# Fitting an antibody to a head-tail connector protein

An arginine on a loop of the head-tail connector protein from Bacillus mycoides sat at the center of this binding site, met by both chains of an antibody Fv. The trials below changed that antibody, each starting from the best design so far, called the template. Structures and outcomes alike came from computation, with nothing measured in a laboratory.

Target sequence: MKDMLLQDVKSRLRITWDDEDAQLIKTIERGKAYLQNLCGTSFSFEQEDQVKQLLIERCRYEYNNALEDFEKNFRGELQRFIIDAALKERSKNETIQRNIS

Starting antibody: VH: EVKLHQSGAELVNPGASVKISCKAPGYTFTGGFMEWVKQRPGHGLEWIGEIKSGKGKTNYNEKFKDKATFTADTSSNTAYMQLSSLTSDDSAVYYCAKIEPGYWGQGTTVTVSS VL: DIELTQSPSSMYASLGERVTITCKASQDVSKYLNWFQQKPGKSPKTLIYHTSKLADGVPSRFSGSGSGQDYSLIISSLEFEDMGIYYCLQDKSAPLTFGGGTKLELK

Folding the sequences together gives this model.
Amino acid sequence: MKDMLLQDVKSRLRITWDDEDAQLIKTIERGKAYLQNLCGTSFSFEQEDQVKQLLIERCRYEYNNALEDFEKNFRGELQRFIIDAALKERSKNETIQRNIS
Amino acid sequence: EVKLHQSGAELVNPGASVKISCKAPGYTFTGGFMEWVKQRPGHGLEWIGEIKSGKGKTNYNEKFKDKATFTADTSSNTAYMQLSSLTSDDSAVYYCAKIEPGYWGQGTTVTVSS
Amino acid sequence: DIELTQSPSSMYASLGERVTITCKASQDVSKYLNWFQQKPGKSPKTLIYHTSKLADGVPSRFSGSGSGQDYSLIISSLEFEDMGIYYCLQDKSAPLTFGGGTKLELK
Repeated sequence: MKDMLLQDVKSRLRITWDDEDAQLIKTIERGKAYLQNLCGTSFSFEQEDQVKQLLIERCRYEYNNALEDFEKNFRGELQRFIIDAALKERSKNETIQRNIS
Repeated sequence: EVKLHQSGAELVNPGASVKISCKAPGYTFTGGFMEWVKQRPGHGLEWIGEIKSGKGKTNYNEKFKDKATFTADTSSNTAYMQLSSLTSDDSAVYYCAKIEPGYWGQGTTVTVSS
Repeated sequence: DIELTQSPSSMYASLGERVTITCKASQDVSKYLNWFQQKPGKSPKTLIYHTSKLADGVPSRFSGSGSGQDYSLIISSLEFEDMGIYYCLQDKSAPLTFGGGTKLELK
């Protein structure tokens, strides 16, 4: 079975072996939880977008034992991500309110 | 400033081998790949390959896979590159590097006598 | 292999001048592009990694930008210590490849 996200992470990390796949899948799951918790919303992580790029980079930092540096090095990107997600939620809520009323 | 410390210059005979060391701080050594790079005039910078120290996993540039062999010793936080069957084309400065966060060794000059 | 083409190959600039050096990749490198400086007889010093991330100890006058195949290194106000050769390096895919360099000389 192809896991496209696992393959994308392995490609970024230049991992050509398979014996760490279980570890990498857990790293991916932790990254998804982190990003979704920051915004209070869910993402598919299937599109080539900001949230997928942030996930891949967080996985790289964790795999390389540098996770404590991720937020520092990606502060600007994370701030934009949080703001963009909040604006998108606001737009959805305004559309829902308009349709109900 | 240099975070990676390489072994000293080598003057060697054709056909011999040389082993270059690259020592890093522990947390630097275990994260990511150690890269090996060749530099000489007229040929620019060439990536030789890389090793993931804790796993012993390697990726070689096809051009160098019969020339270079990477090893690592996690107990001493030291990566090694052995160059075999030396010719004058192997005379160069060799660097170890960590692409992120961007550390380079001071370089090791290898001179193959004619 | 991904080829990196730097422009210009050499240039002269004055103190305080804004300097731009470009690196064009033969295919998309997805922001996995790095910049380093090398002075004669010295080892390389990384300036920028992942397109725009400033390496530790690098002055804030250095910045990077770009996406896809087109990337730039910018020095906002040139200082005397900035003379040397600048290289781009892609780490999107193996083999890792380097630009041909840009020699920056003071007028």

Numbering runs sequentially along each chain. Antibody residues carry a VH or VL label, and unlabelled residues belong to the target. The central arginine was R14, whose loop also held W17, with R12, E57, R60 and Y61 on nearby helices.

## Trial 1: VL A to L at position 94

VL A94, in CDR-L3, only grazed R14. With leucine there, predicted affinity was essentially unchanged. The longer side chain did rest against R14, but apparently added little around an arginine that was already well surrounded. The template kept alanine.

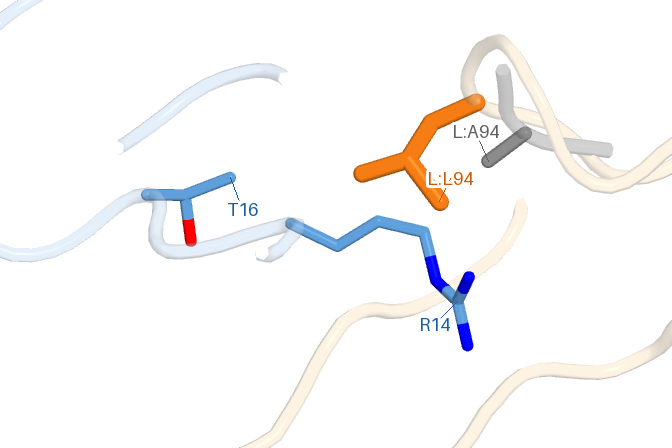
VL A to L at position 94 beside R14 and T16, with the old side chain gray, the new one orange and target residues blue. The close-ups each come from a single predicted structure, whose polar contacts are dashed; the text follows the consensus of the predictions, so the two can differ.

## Trial 2: VH F to L at position 33 and E to R at position 35

In CDR-H1, VH F33 lay against R14 and W17, while VH E35 formed a salt bridge with R14. Predicted affinity was much lower, and the complex could not be modelled reliably. Facing R14 with another arginine probably caused repulsion, though losing the aromatic ring may also have mattered.

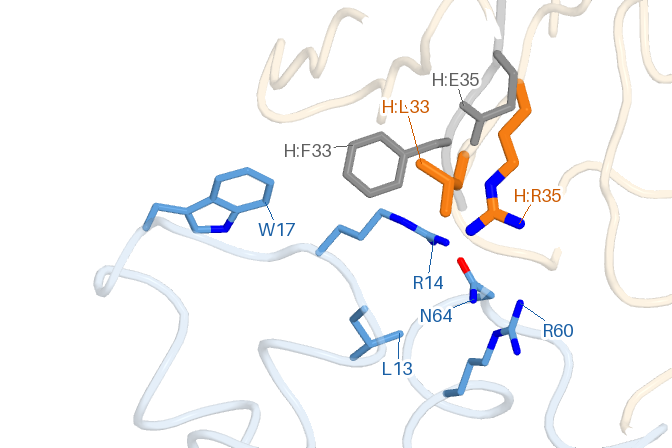
VH F to L at position 33 and E to R at position 35, with R14, W17 and R60.

## Trial 3: VH E to S at position 50

VH E50, in CDR-H2, lay along R14 and paired with its charge. Serine gave lower predicted affinity and an uncertain binding mode. Short and neutral, it could not replace the salt bridge, which suggested that VH E35 alone was not enough for R14.

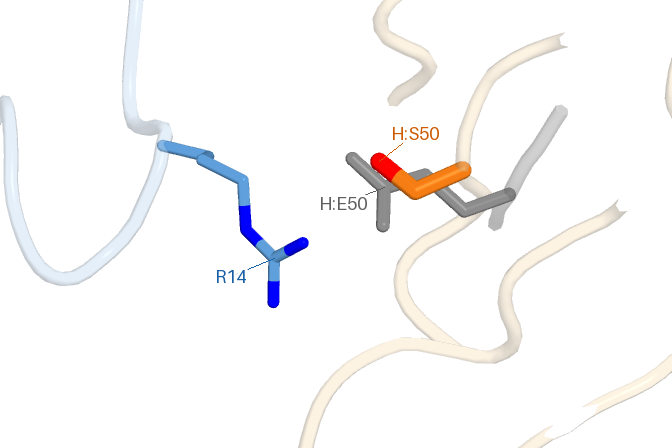
VH E to S at position 50, next to R14.

## Trial 4: VH K to S at position 52 and N to E at position 59

Also in CDR-H2, VH K52 leaned on Y63, and VH N59 hydrogen-bonded to the R14 backbone. The pair lowered predicted affinity and left no dependable structure. Serine may have been too short to reach Y63, or glutamate, which cannot donate a hydrogen bond when charged, may have suited the backbone poorly.

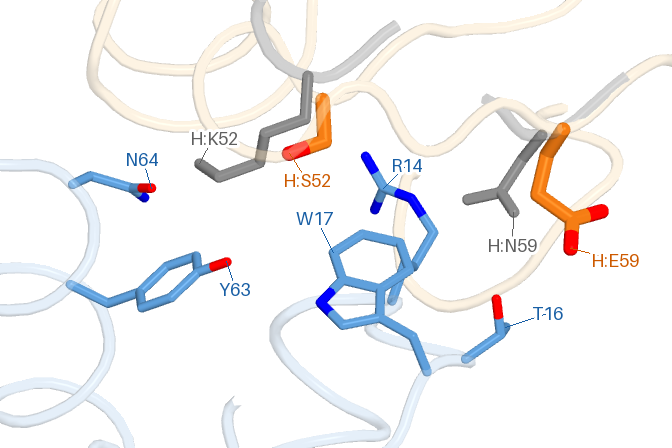
VH K to S at position 52 and N to E at position 59, overlaid on the template's pose near R14 and Y63.

## Trial 5: VL Y to R at position 32

VL Y32, in CDR-L1, hydrogen-bonded to R12, Q53 and E57, with its ring against R12 and E57. Predicted affinity fell far lower, and the antibody's placement became uncertain. Arginine could in principle pair with E57, but it likely cost the ring's packing and brought positive charge close to R12 and R60.

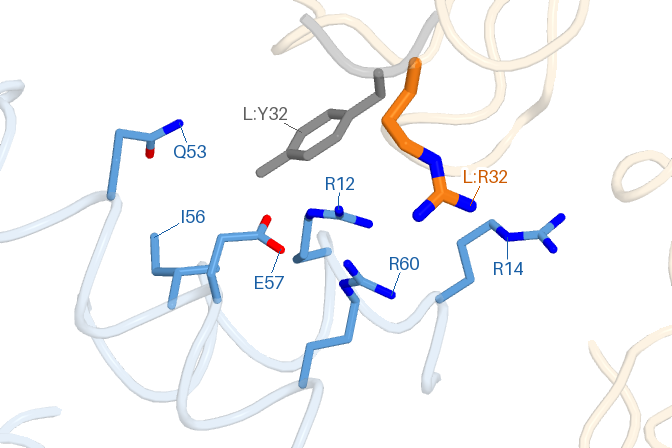
VL Y to R at position 32, among R12, Q53, E57 and R60.

## Trial 6: VH T to V at position 30 and VL L to G at position 96

VH T30 brushed N65 from CDR-H1, and VL L96 pressed against R14 from CDR-L3. This variant had lower predicted affinity and no trustworthy pose. Glycine may have opened a gap beside R14, although the loss of the threonine hydroxyl was not tested separately.

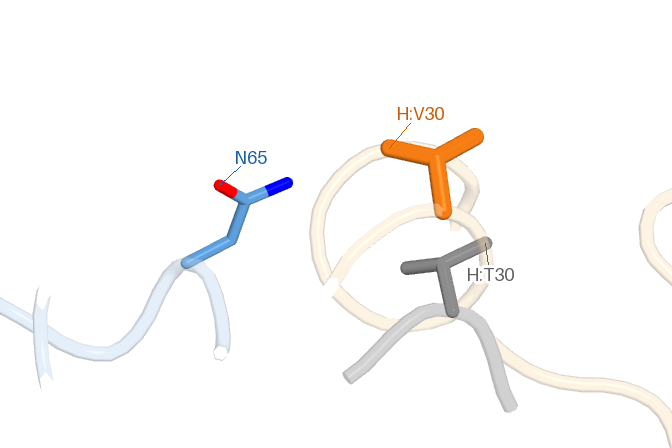
VH T to V at position 30, near N65.

## Trial 7: VH K to N at position 52 and VL K to Y at position 53

VH K52 rested on Y63. VL K53, in CDR-L2, bonded to the N73 backbone, lay against F74 and made a salt bridge with E77. Predicted affinity came out lower, with the binding mode unresolved. Tyrosine could not keep that charge pair and asparagine had less reach, so either could have been responsible.

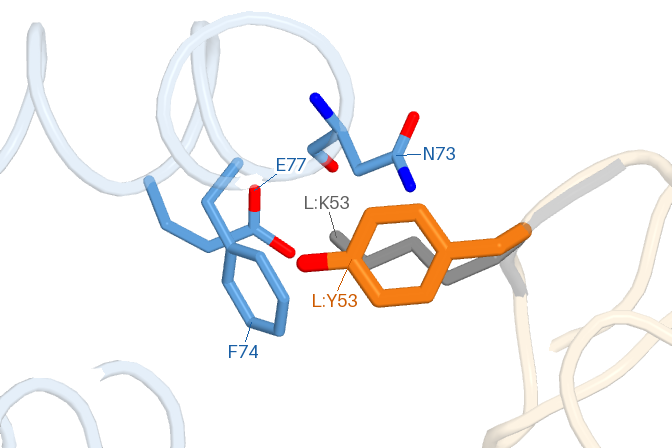
VL K to Y at position 53, overlaid on the template's pose beside N73, F74 and E77.

## Trial 8: VH F to Y at position 33 and K to G at position 57

VH F33 touched R14 and W17, and VH K57 lay against W17 from CDR-H2. Together the substitutions gave lower predicted affinity and no reliable model. Glycine may have left W17 less covered, or the added hydroxyl may have fitted poorly.

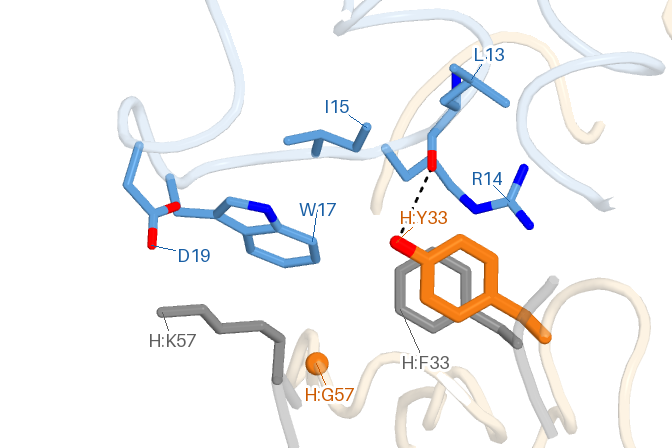
VH F to Y at position 33 and K to G at position 57, with R14, W17 and D19.

## Trial 9: VL Y to A at position 49 and K to Y at position 92

The framework residue VL Y49 hydrogen-bonded to N73, whereas VL K92 in CDR-L3 had no lasting contact. Predicted affinity was higher, and this design became the template.

VL A49 made no steady contact, but VL Y92 settled against R12. Elsewhere, R60 lost its salt bridge with VH E100 and gained a hydrogen bond from VL Y32, while VH K55 reached Y63 and VL H50 left F74. A ring plausibly suited R12 better than a like-charged lysine, but the gain belonged to the pair.

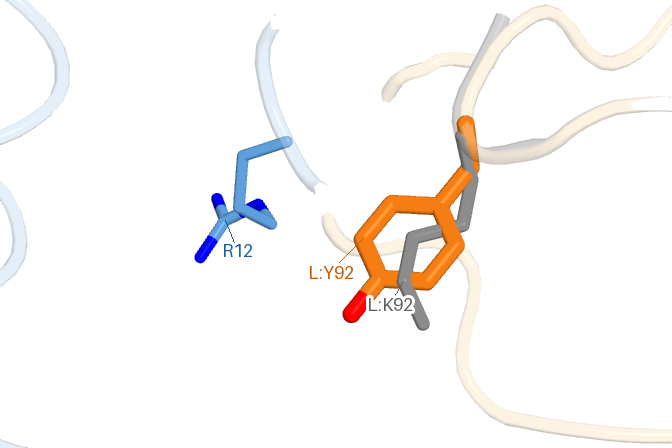
VL K to Y at position 92, beside R12.

## Trial 10: VH N to F at position 59

In the new template, VH N59 hydrogen-bonded to T16 as well as the R14 backbone. Phenylalanine sent predicted affinity much lower, leaving the pose in doubt. A bulky ring without hydrogen-bonding groups probably fitted badly against this polar stretch of loop.

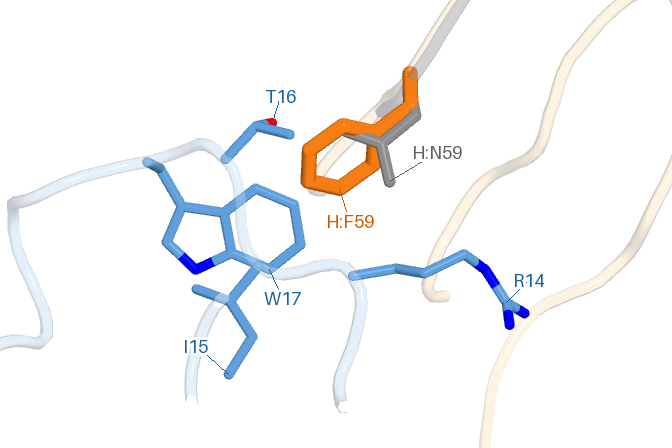
VH N to F at position 59, overlaid on the template's pose near R14, T16 and W17.

## Trial 11: VH K to W at position 55 and K to D at position 57

These CDR-H2 lysines both met acids. VH K55 paired with E20 and touched Y63, while VH K57 paired with D19 and touched W17. The result was far lower predicted affinity, without a credible structure. Aspartate may have repelled D19, and tryptophan may have crowded the loop.

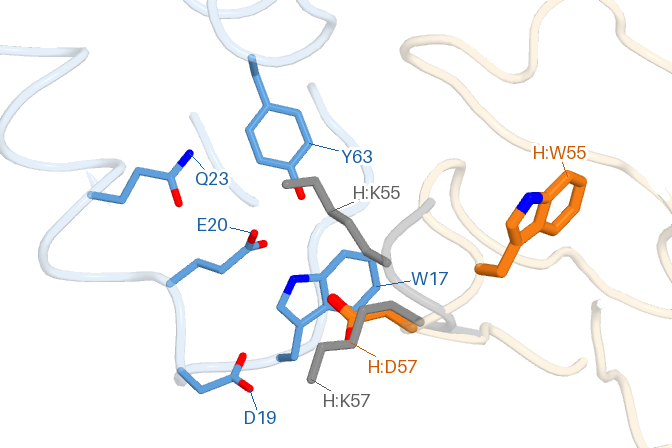
VH K to W at position 55 and K to D at position 57, overlaid on the template's pose near W17, D19, E20 and Y63.

## Trial 12: VL S to N at position 30

VL S30, in CDR-L1, made only glancing contact with R12. Predicted affinity stayed about level. Asparagine reached Q53 and hydrogen-bonded to it, while VH K55 slipped off Y63. A bond at the rim may gain little over bonding to water, and serine was retained.

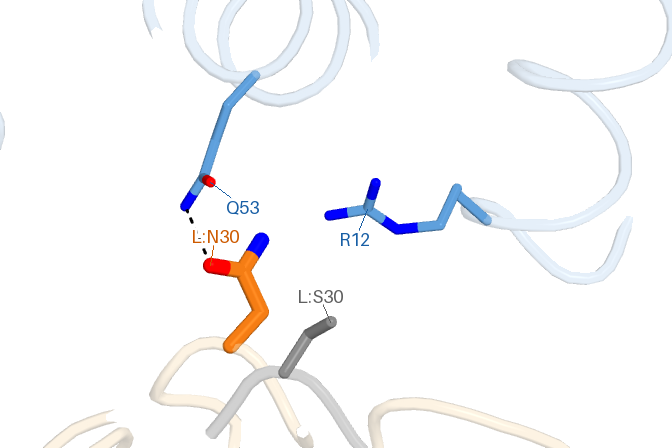
VL S to N at position 30, with R12 and Q53.

## Trial 13: VH E to D at position 50 and VL Y to A at position 92

VH E50 lay against R14 in a salt bridge, and VL Y92 covered R12. Shortening both led to lower predicted affinity. VH D50 kept the salt bridge without the packing, and VL A92 merely grazed S11.

VL D91 also lost its backbone hydrogen bond to R14. VH E100 regained R60 as VL Y32 let go of it, but came close to the like-charged E57. A looser fit around R12 and R14 was a plausible cause.

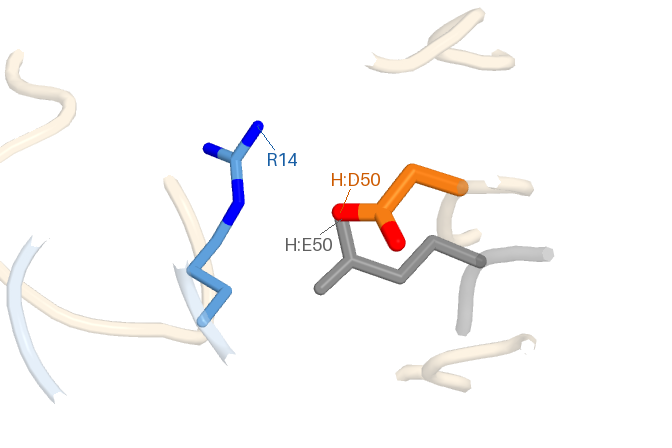
VH E to D at position 50, next to R14.

## Trial 14: VH K to I at position 55 and VL A to G at position 94

VH K55 touched Y63 and paired with E20, while VL A94 skimmed R14. Predicted affinity moved higher, and both substitutions entered the template. VH I55 now lay against W17, VL G94 still hardly touched R14, and VH E100 recovered its salt bridge with R60. Covering the tryptophan may have outweighed losing the E20 charge pair, though glycine could have helped by giving its loop more freedom.

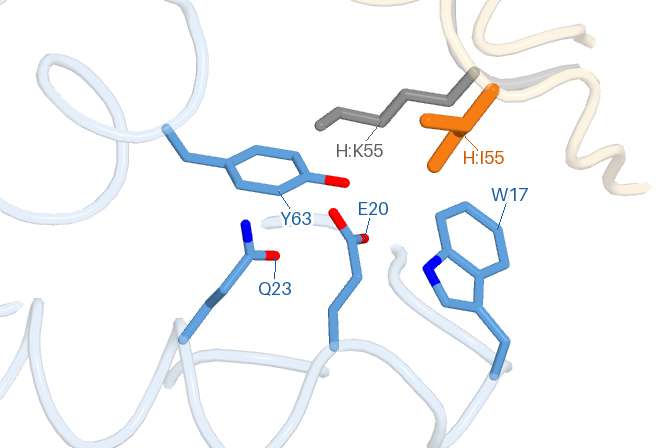
VH K to I at position 55, with W17, E20 and Y63.

## Trial 15: VH I to K at position 55 and N to Y at position 59

VH I55 rested on W17, and VH N59 bonded to T16 and the R14 backbone. Much lower predicted affinity followed, with no dependable pose. Lysine had been tolerated at VH position 55 before, so suspicion fell mainly on tyrosine, which echoed the phenylalanine result in trial 10.

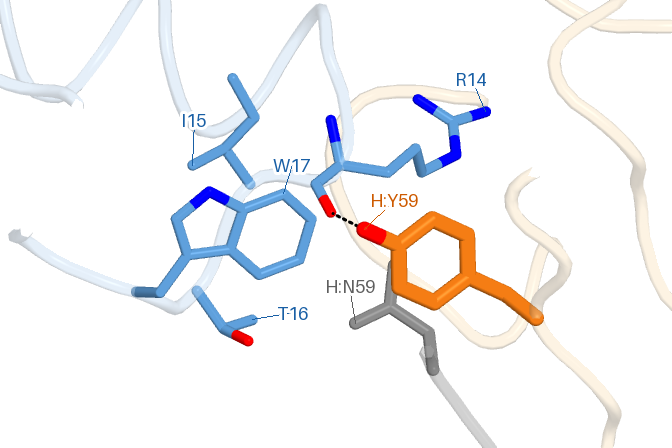
VH N to Y at position 59, near R14, T16 and W17.

## Trial 16: VH T to V at position 58 and VL Y to F at position 32

VH T58, in CDR-H2, lightly touched T16 and W17, while VL Y32 lay against E57 and hydrogen-bonded to it. Removing both hydroxyls made predicted affinity lower. VH V58 still brushed T16, VL F32 shifted onto R60, and the salt bridge between VH E100 and R60 disappeared. The lost bond to E57 seemed the likelier cause, although neither substitution was tested alone.

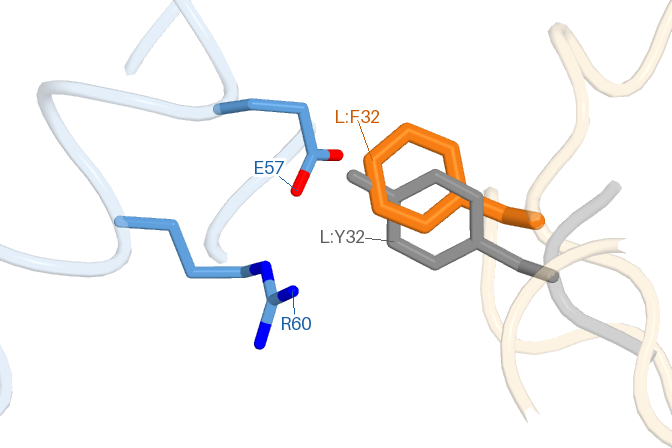
VL Y to F at position 32, with E57 and R60.

## Trial 17: VH I to L at position 55 and VL Y to R at position 92

VH I55 touched W17, and VL Y92 met R12 through both packing and a backbone hydrogen bond. Predicted affinity hardly moved, so the template stood. VH L55 lay against E20, and VL R92 only skimmed S11 and R12. New hydrogen bonds from VH Y27 and VH T30 to N65 may have offset the looser contact around R12 and R14.

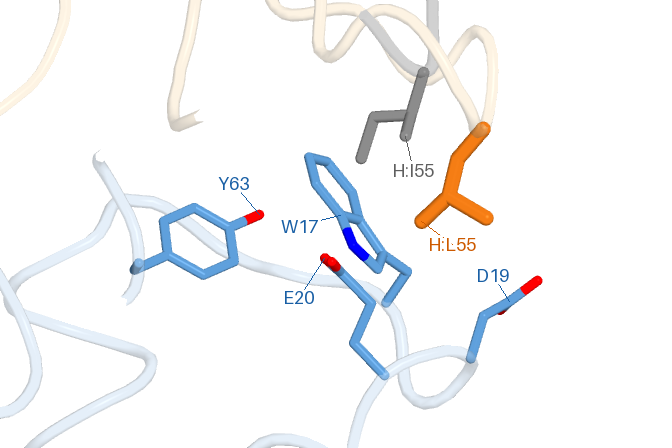
VH I to L at position 55, with W17, E20 and Y63.

## Trial 18: VH E to F at position 100

VH E100, in CDR-H3, formed a salt bridge with R60. With phenylalanine, predicted affinity was much higher, and the substitution was kept.

The ring nestled against R60, Y61 and N64. VH Y27 gained hydrogen bonds to N65, while VH F33 and VH E50 eased away from R14 and VH N59 lost T16. The glutamate's salt bridge had come and gone between designs, so this helical patch probably gained more from a broad nonpolar surface than from a charge partner.

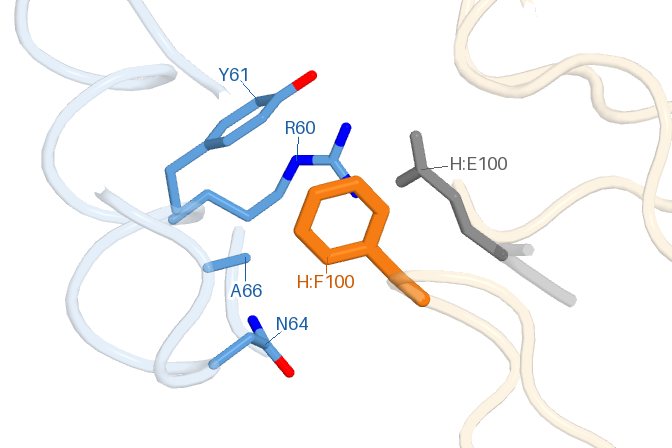
VH E to F at position 100, among R60, Y61, N64 and A66.

## The resulting design

The design from trial 18 was the best overall, with a confidently modelled interface and much higher predicted affinity than the start. It carried K to I at position 55 and E to F at position 100 in VH. In VL it carried Y to A at position 49, K to Y at position 92 and A to G at position 94.

Final antibody: VH: EVKLHQSGAELVNPGASVKISCKAPGYTFTGGFMEWVKQRPGHGLEWIGEIKSGIGKTNYNEKFKDKATFTADTSSNTAYMQLSSLTSDDSAVYYCAKIFPGYWGQGTTVTVSS VL: DIELTQSPSSMYASLGERVTITCKASQDVSKYLNWFQQKPGKSPKTLIAHTSKLADGVPSRFSGSGSGQDYSLIISSLEFEDMGIYYCLQDYSGPLTFGGGTKLELK

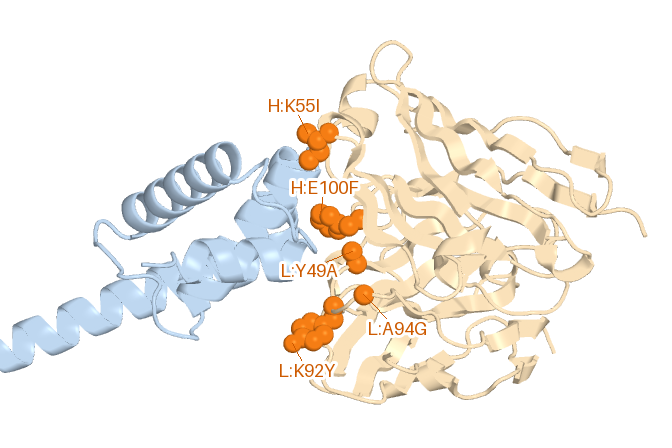
The final complex, with the target pale blue, the antibody pale orange and side chains that differ from the start as orange spheres.

## What this target wants from a binder

The predictions favored acids around R14, supplied by VH E35 and VH E50, and a small polar residue, VH N59, against its backbone. They favored phenylalanine at VH position 100 for the R60, Y61 and N64 patch, and tyrosine at VL position 32 for E57.

Support from paired substitutions was less direct. It favored covering W17 with VH F33, VH I55 and VH K57, keeping VL L96 against R14, and retaining the lysines at VH positions 52 and 57 and VL position 53, which faced E20, D19 and E77 in the final model. Tyrosine at VL position 92 suited R12, though a variant without it held level.

The clearest things to avoid, by these predictions, were an aromatic ring at VH position 59, arginine at VL position 32 and loss of the acid at VH position 50. Placing like charges opposite R14 or D19 also looked unfavorable.